The target is a carboxypeptidase regulatory-like domain-containing protein from Moraxellaceae.

Target sequence: MELLMIIGIYYGQLSAGYIAGSGDGIVTVQGKPASRKIWLLNANTMVVEQIVTSLKNGHYLFMGLDPNKKYLVMVRDYKREYEPFVWDYLTPSDDLTIAEQQALRLSWQTN

Starting minibinder: SENERAARVLLAVGRDFLKDDPEQVALFEEFATNALRLGDEYDIEDLLDLFAVVINRAAGKTRPRITLKELIRLARAAAKEYGGVEFPSAQ

Predicted structure:
Amino acid sequence: MELLMIIGIYYGQLSAGYIAGSGDGIVTVQGKPASRKIWLLNANTMVVEQIVTSLKNGHYLFMGLDPNKKYLVMVRDYKREYEPFVWDYLTPSDDLTIAEQQALRLSWQTN
Amino acid sequence: SENERAARVLLAVGRDFLKDDPEQVALFEEFATNALRLGDEYDIEDLLDLFAVVINRAAGKTRPRITLKELIRLARAAAKEYGGVEFPSAQ
Repeated sequence: MELLMIIGIYYGQLSAGYIAGSGDGIVTVQGKPASRKIWLLNANTMVVEQIVTSLKNGHYLFMGLDPNKKYLVMVRDYKREYEPFVWDYLTPSDDLTIAEQQALRLSWQTN
Repeated sequence: SENERAARVLLAVGRDFLKDDPEQVALFEEFATNALRLGDEYDIEDLLDLFAVVINRAAGKTRPRITLKELIRLARAAAKEYGGVEFPSAQ
């Protein structure tokens, strides 16, 4: 009983769902990659769940997400020349292990 | 704190904007209460963008969308009643 509870709680906290900004999904300003603060909200409750900063090359990664939830991603325009960009009702990807996600993030930082 | 007062102004503006849809007011208020608890993690410009997104999400198809420019204008007008809160100028 105790071991099963610990395993259950631990797995719930280590969900492998993620949302990555890569390829056409990197953060850009006027077509150029940029580093910006990015908000992740639960799309149903609107509660802010995570905040990350994209790399200078525009890549970003939200880890530990529930693949069965929907999310909203917001990127702010620091100069307020544009309205914030919003991607609504996103489903997290689940096709990489946690280790593979960490390796992906590292590859962006060293590239 | 200035961020807390700013969030309260934006709460008042959003509540009035959504007032004809009590379910959406409740959703917005839950967001705003959570944002007030995290106030020091945001600056005022973060709050403006975030509130604009959430108000429009709550408004859905039932009301016209609010632009960031309009939200700033309404917030500046409301801030006179709360004192000491300065929002950036609308553009």

All structures and binding outcomes here come from computed models of the complex, and none is measured.

What do Y42F, D46F and V53A do to the starting binder?

Predicted affinity falls sharply, and no reliable complex emerges. Originally, binder Y42 lies against target W39, D46 forms salt bridges with target K37 and R76, and V53 rests on target L72, M74, P84 and V86. Losing charge pairs and nonpolar bulk could both hurt.

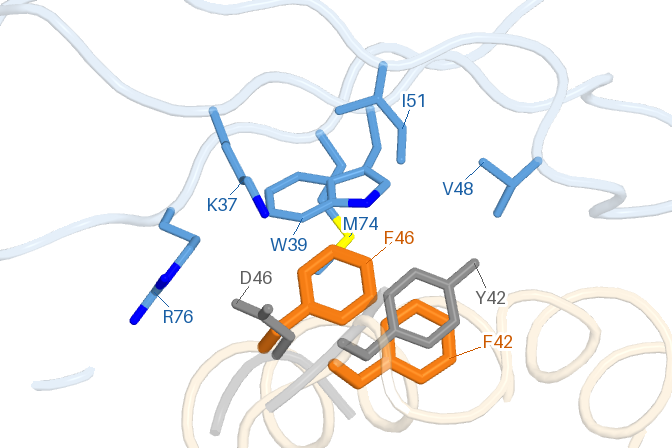
D46F and Y42F near target K37, W39 and R76, with old side chains gray, new ones orange and target residues blue. Here and below, any dashes link polar atoms that lie close in one sampled model; the description keeps to bonds found in a majority of the models.

How does the binder fare with D49E, K69H and P88N?

It ranks far lower and cannot be placed with confidence. Of the replaced residues, only D49 in helix 3 steadily meets the target, pairing with its R76 and touching its M74 and P84. The longer glutamate may fit poorly, though the other mutations could also matter.

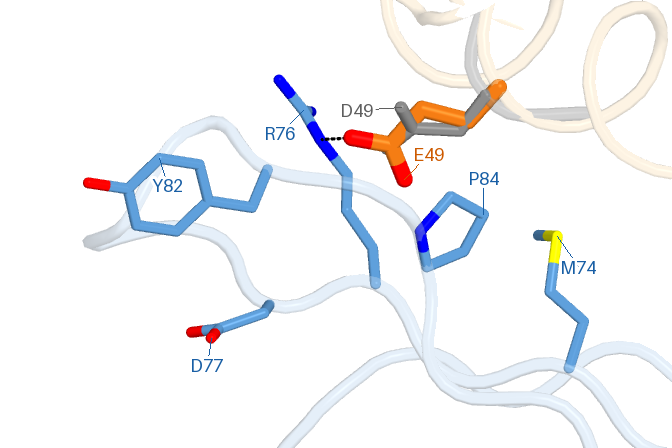
D49E beside target M74, R76 and P84.

What about L50R alone, in helix 3?

This mutant is expected to be a much weaker binder, with no dependable pose. The leucine sits against target W39, L41 and M74, a hydrophobic patch that probably cannot accommodate a long, charged side chain.

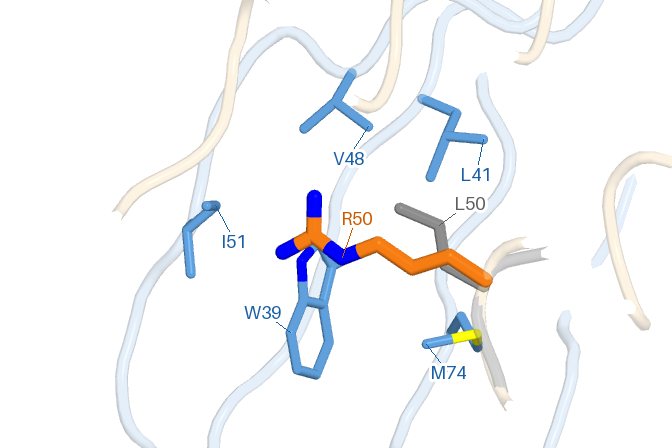
L50R laid onto the earlier pose, near target W39, L41 and M74.

What follows from the loop mutations Y42M and I66M?

They are expected to enhance affinity, and this mutant becomes the baseline. Where tyrosine leaned on target W39, methionine only grazes target K37 and W39, and binder position 66 makes no lasting contact either way. These contacts do not explain the gain.

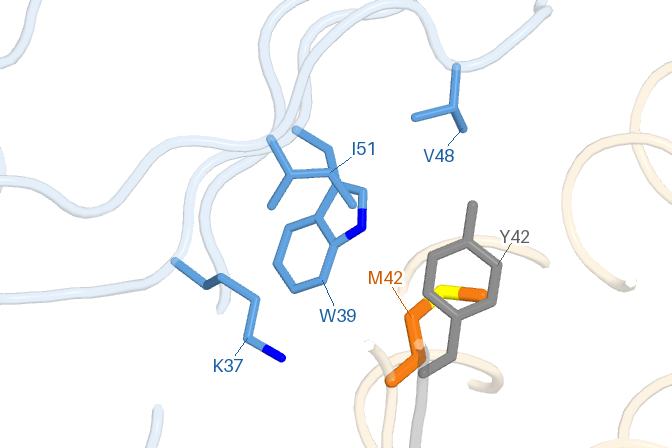
Y42M near target K37 and W39.

Does the loop mutation E41Q make a difference?

Predicted affinity hardly moves, so the baseline keeps E41. Glutamine adds contact with target I51, while the hydrogen bond to target K37 persists, presumably because it uses the binder's backbone.

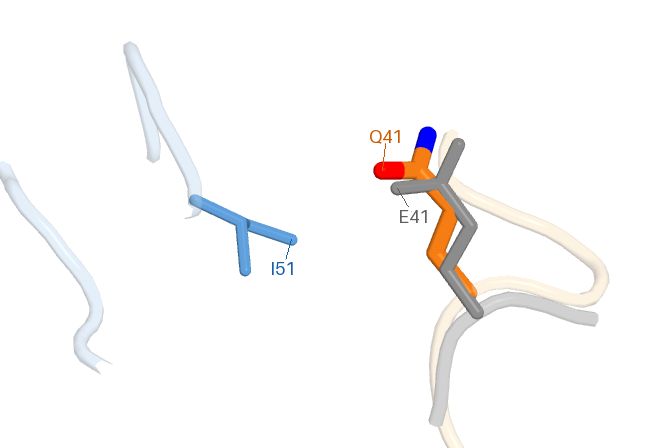
E41Q beside target I51.

What happens with M42G, E45S and L50T?

The mutant badly underperforms in silico, and its placement is uncertain. In the baseline, binder M42 skims target K37 and W39, E45 pairs with target R76, and L50 contacts target W39, L41, V48 and M74. Shortening all three probably sacrifices both charge pairing and hydrophobic contact.

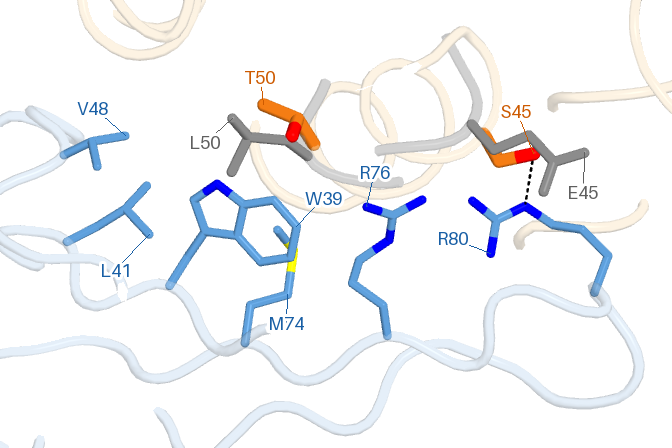
E45S and L50T near target W39, M74, R76 and R80.

Where does F31Y, in helix 2, leave the design?

It ranks higher and is carried forward. Either ring rests on target M46, but the pose shifts. Binder N34 and A35 gain hydrogen bonds to the backbone of target T45 and M46, and binder R37 reaches target V47. This grip seems to outweigh the losses, which include the salt bridge from binder D43 to target R76.

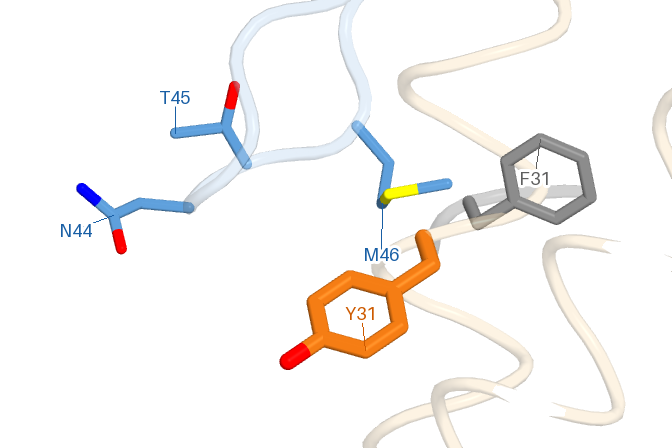
F31Y near target N44, T45 and M46, with the old binder laid onto the new pose.

How does E41Q behave on this baseline?

It again ranks about level and is left out. Glutamate only brushes target I51 here and glutamine has no consistent partner, so little appears to be at stake.

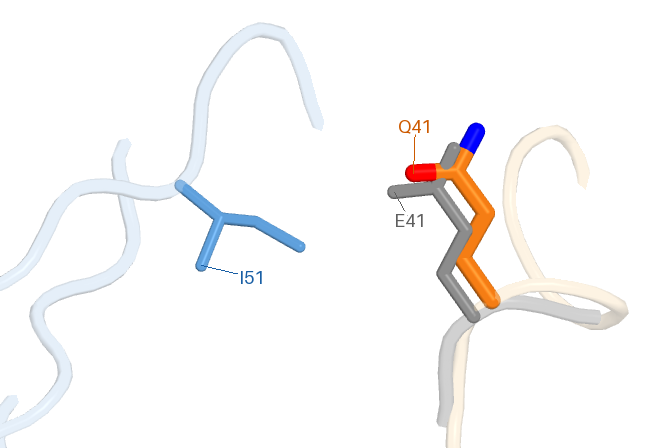
E41Q with target I51.

What is the effect of Y31F with T67M?

The pair is expected to reduce affinity greatly. Binder F31 still meets target M46, but the pose shifts and helix 2 loses its recently gained contacts with target T45, M46 and V47. That suggests the reversion matters, although binder loop position 67 also loses faint contacts with target E81 and E83.

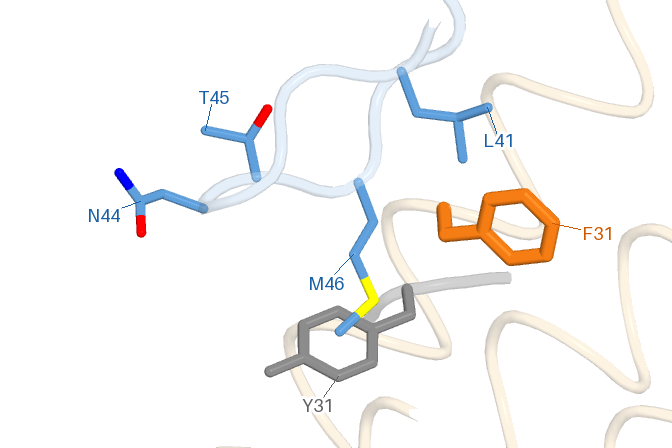
Y31F near target L41, T45 and M46.

How does the binder respond to L50P?

Predicted affinity is roughly unchanged, and L50 stays. In this pose leucine only skims target L41, V48 and M74, while proline settles against that M74. Proline often strains a helix, but new contacts, such as binder V54 with target M46, may compensate.

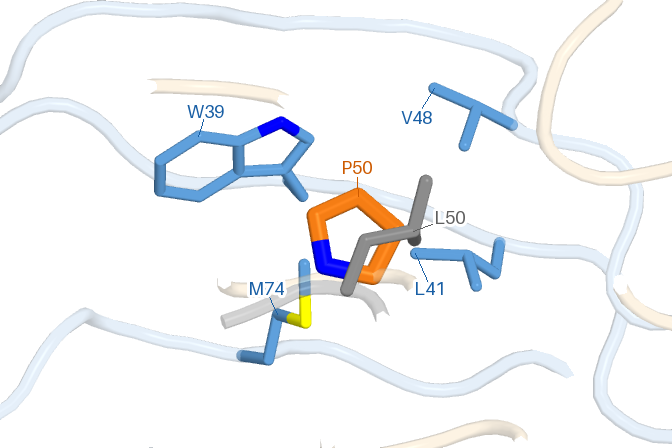
L50P near target L41, V48 and M74.

What comes of combining Y31F, N34V and D49M?

The mutant ranks far below the baseline and yields no trustworthy pose. Valine cannot reproduce the side-chain hydrogen bond from binder N34 to the target T45 backbone, and methionine cannot replace the salt bridges from binder D49 to target R76 and R80. No mutation can be blamed individually.

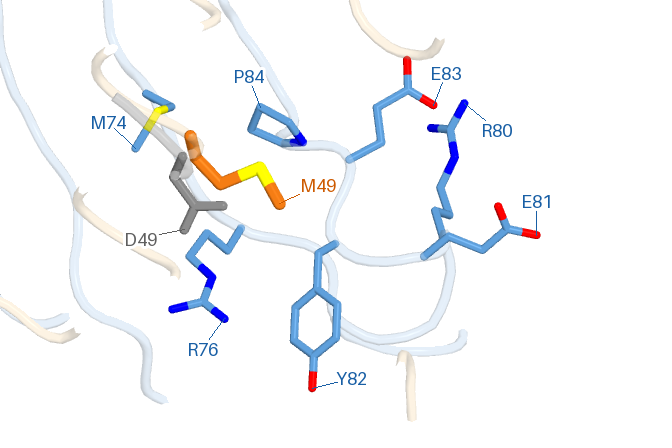
D49M near target R76, R80 and P84.

And A35Y, R37H and D46Y together?

Predicted affinity drops steeply. In a shifted pose, binder Y35 still bonds to the target M46 backbone, but H37 loses the arginine's hold on target V47 and V48. Binder Y46 touches target K37 and R76 without the aspartate's salt bridges, a plausible part of the cost.

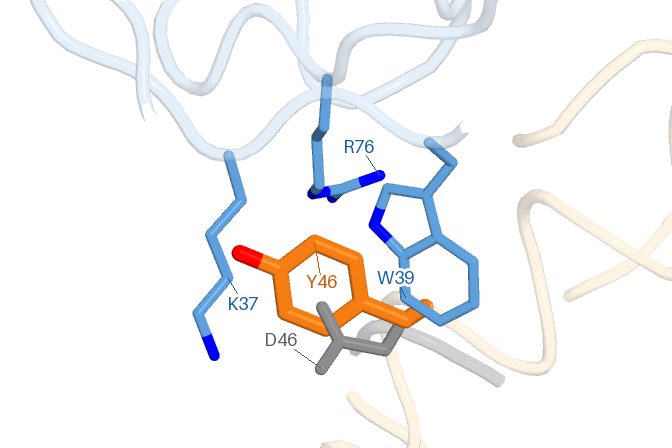
D46Y among target K37, W39 and R76.

How do N34T, R65A and A78Y compare with the baseline?

They underperform by a wide margin in silico. Binder T34 retains contact with target V47 but loses the bond to target T45, and A65 gives up a salt bridge to target E83. Both losses may count, whereas binder position 78 has no stable target contact before or after.

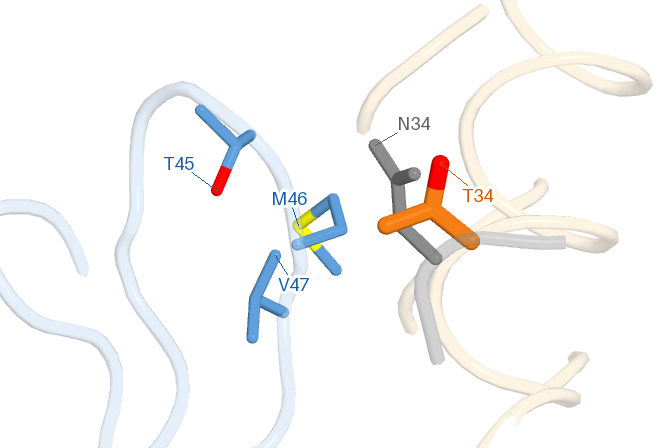
N34T beside target T45, M46 and V47.

What does M42L do?

It is expected to give a weaker binder. Both side chains lie against target W39, but contacts elsewhere with target M46, V47 and R80 disappear. Branched leucine may seat the binder less well than flexible methionine.

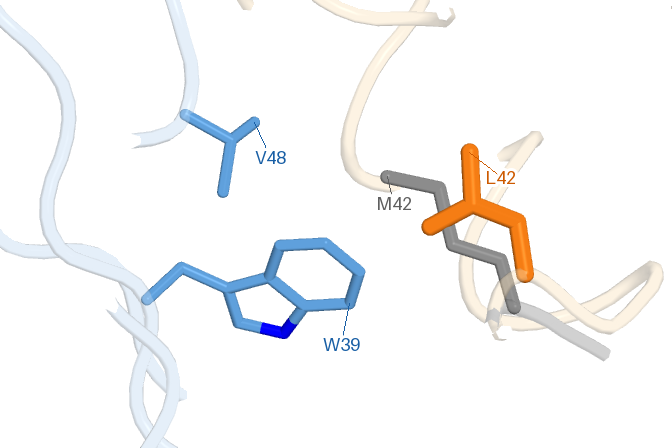
M42L near target W39 and V48.

What if the only mutation is N34S?

The design ranks much lower. Serine preserves both the bond to the target T45 backbone and the contact with target V47, so the local contacts offer no explanation. The cost may arise farther away, where binder V53 loses target P84 and binder R57 loses target Y89.

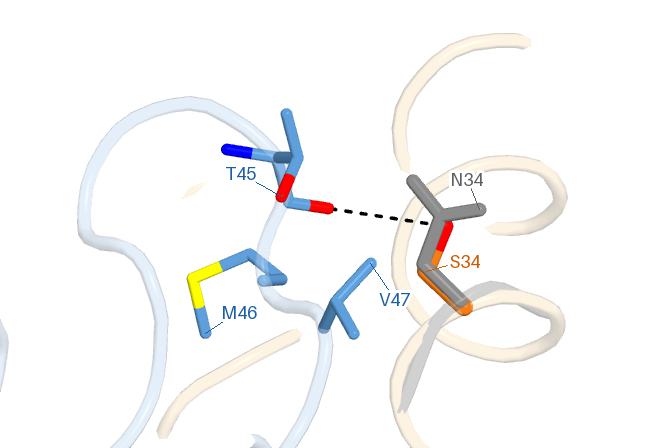
N34S beside target T45, M46 and V47.

What results from Y31F, D49A and A58V?

Predicted affinity rises, making this the baseline. Binder F31 remains on target M46, V58 newly grazes that methionine, and A49 touches target R76 while giving up the aspartate's salt bridges. Binder N34 moves its hydrogen bond from the backbone of target T45 to that of V48. Since other mutants with Y31F rank far lower, D49A, V58 or both probably contribute, though neither is tested alone.

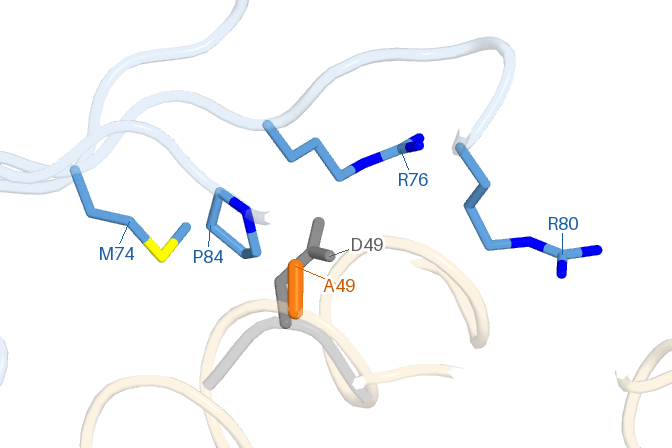
D49A near target M74, R76, R80 and P84.

How does N34F perform?

It is expected to reduce affinity severely and is not kept. Asparagine touches target V47 and bonds to the target V48 backbone, while phenylalanine holds neither contact. The ring has no hydrogen-bond donor and may be too bulky for this site.

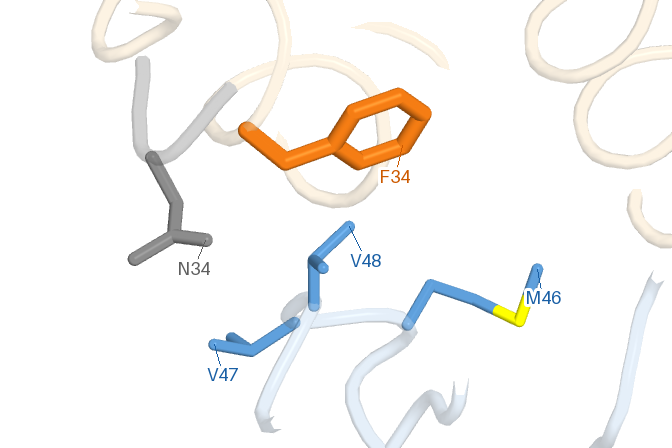
N34F near target M46, V47 and V48.

The best design overall ranks far above the start and has a confidently predicted interface. It carries Y42M, D49A, A58V and I66M, with position 31 back to phenylalanine.

Final sequence: SENERAARVLLAVGRDFLKDDPEQVALFEEFATNALRLGDEMDIEDLLALFAVVINRVAGKTRPRMTLKELIRLARAAAKEYGGVEFPSAQ

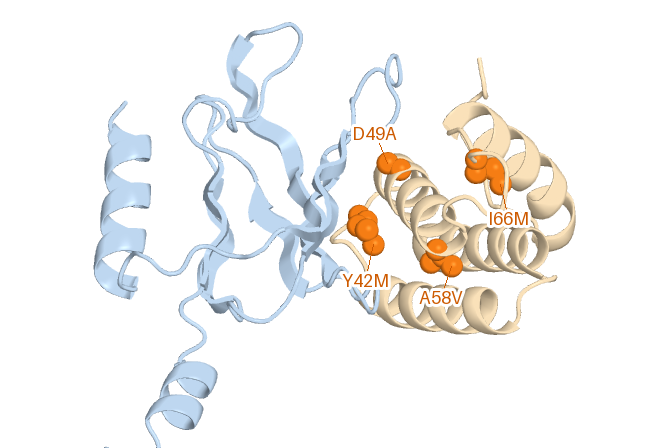
The final complex, with the target pale blue, the binder pale orange and side chains that differ from the start as orange spheres.

What, then, does this target want from a binder?

The predictions favor a nonpolar center: binder L50 against target W39, L41, V48 and M74, V53 against target M74, P84 and V86, and V54 and an aromatic residue at 31 on target M46. Methionine is preferred to leucine at binder position 42, beside target W39. At binder position 34 they favor asparagine bonded to the target's loop backbone, as every mutant replacing it ranks far lower.

Around this center, the favored design matches charges, pairing binder D46 with target K37 and R76, D43 with target R76, E45 with target R80, R57 with target D88, and R65 with target E83. Not every salt bridge is needed, since alanine serves at binder position 49 alongside F31 and V58.

Single mutations argue against arginine at binder position 50 and serine or phenylalanine at 34. Removing the charge at 46 or 65, or shrinking V53, also looks unfavorable in the models, though that evidence comes only from combined mutations.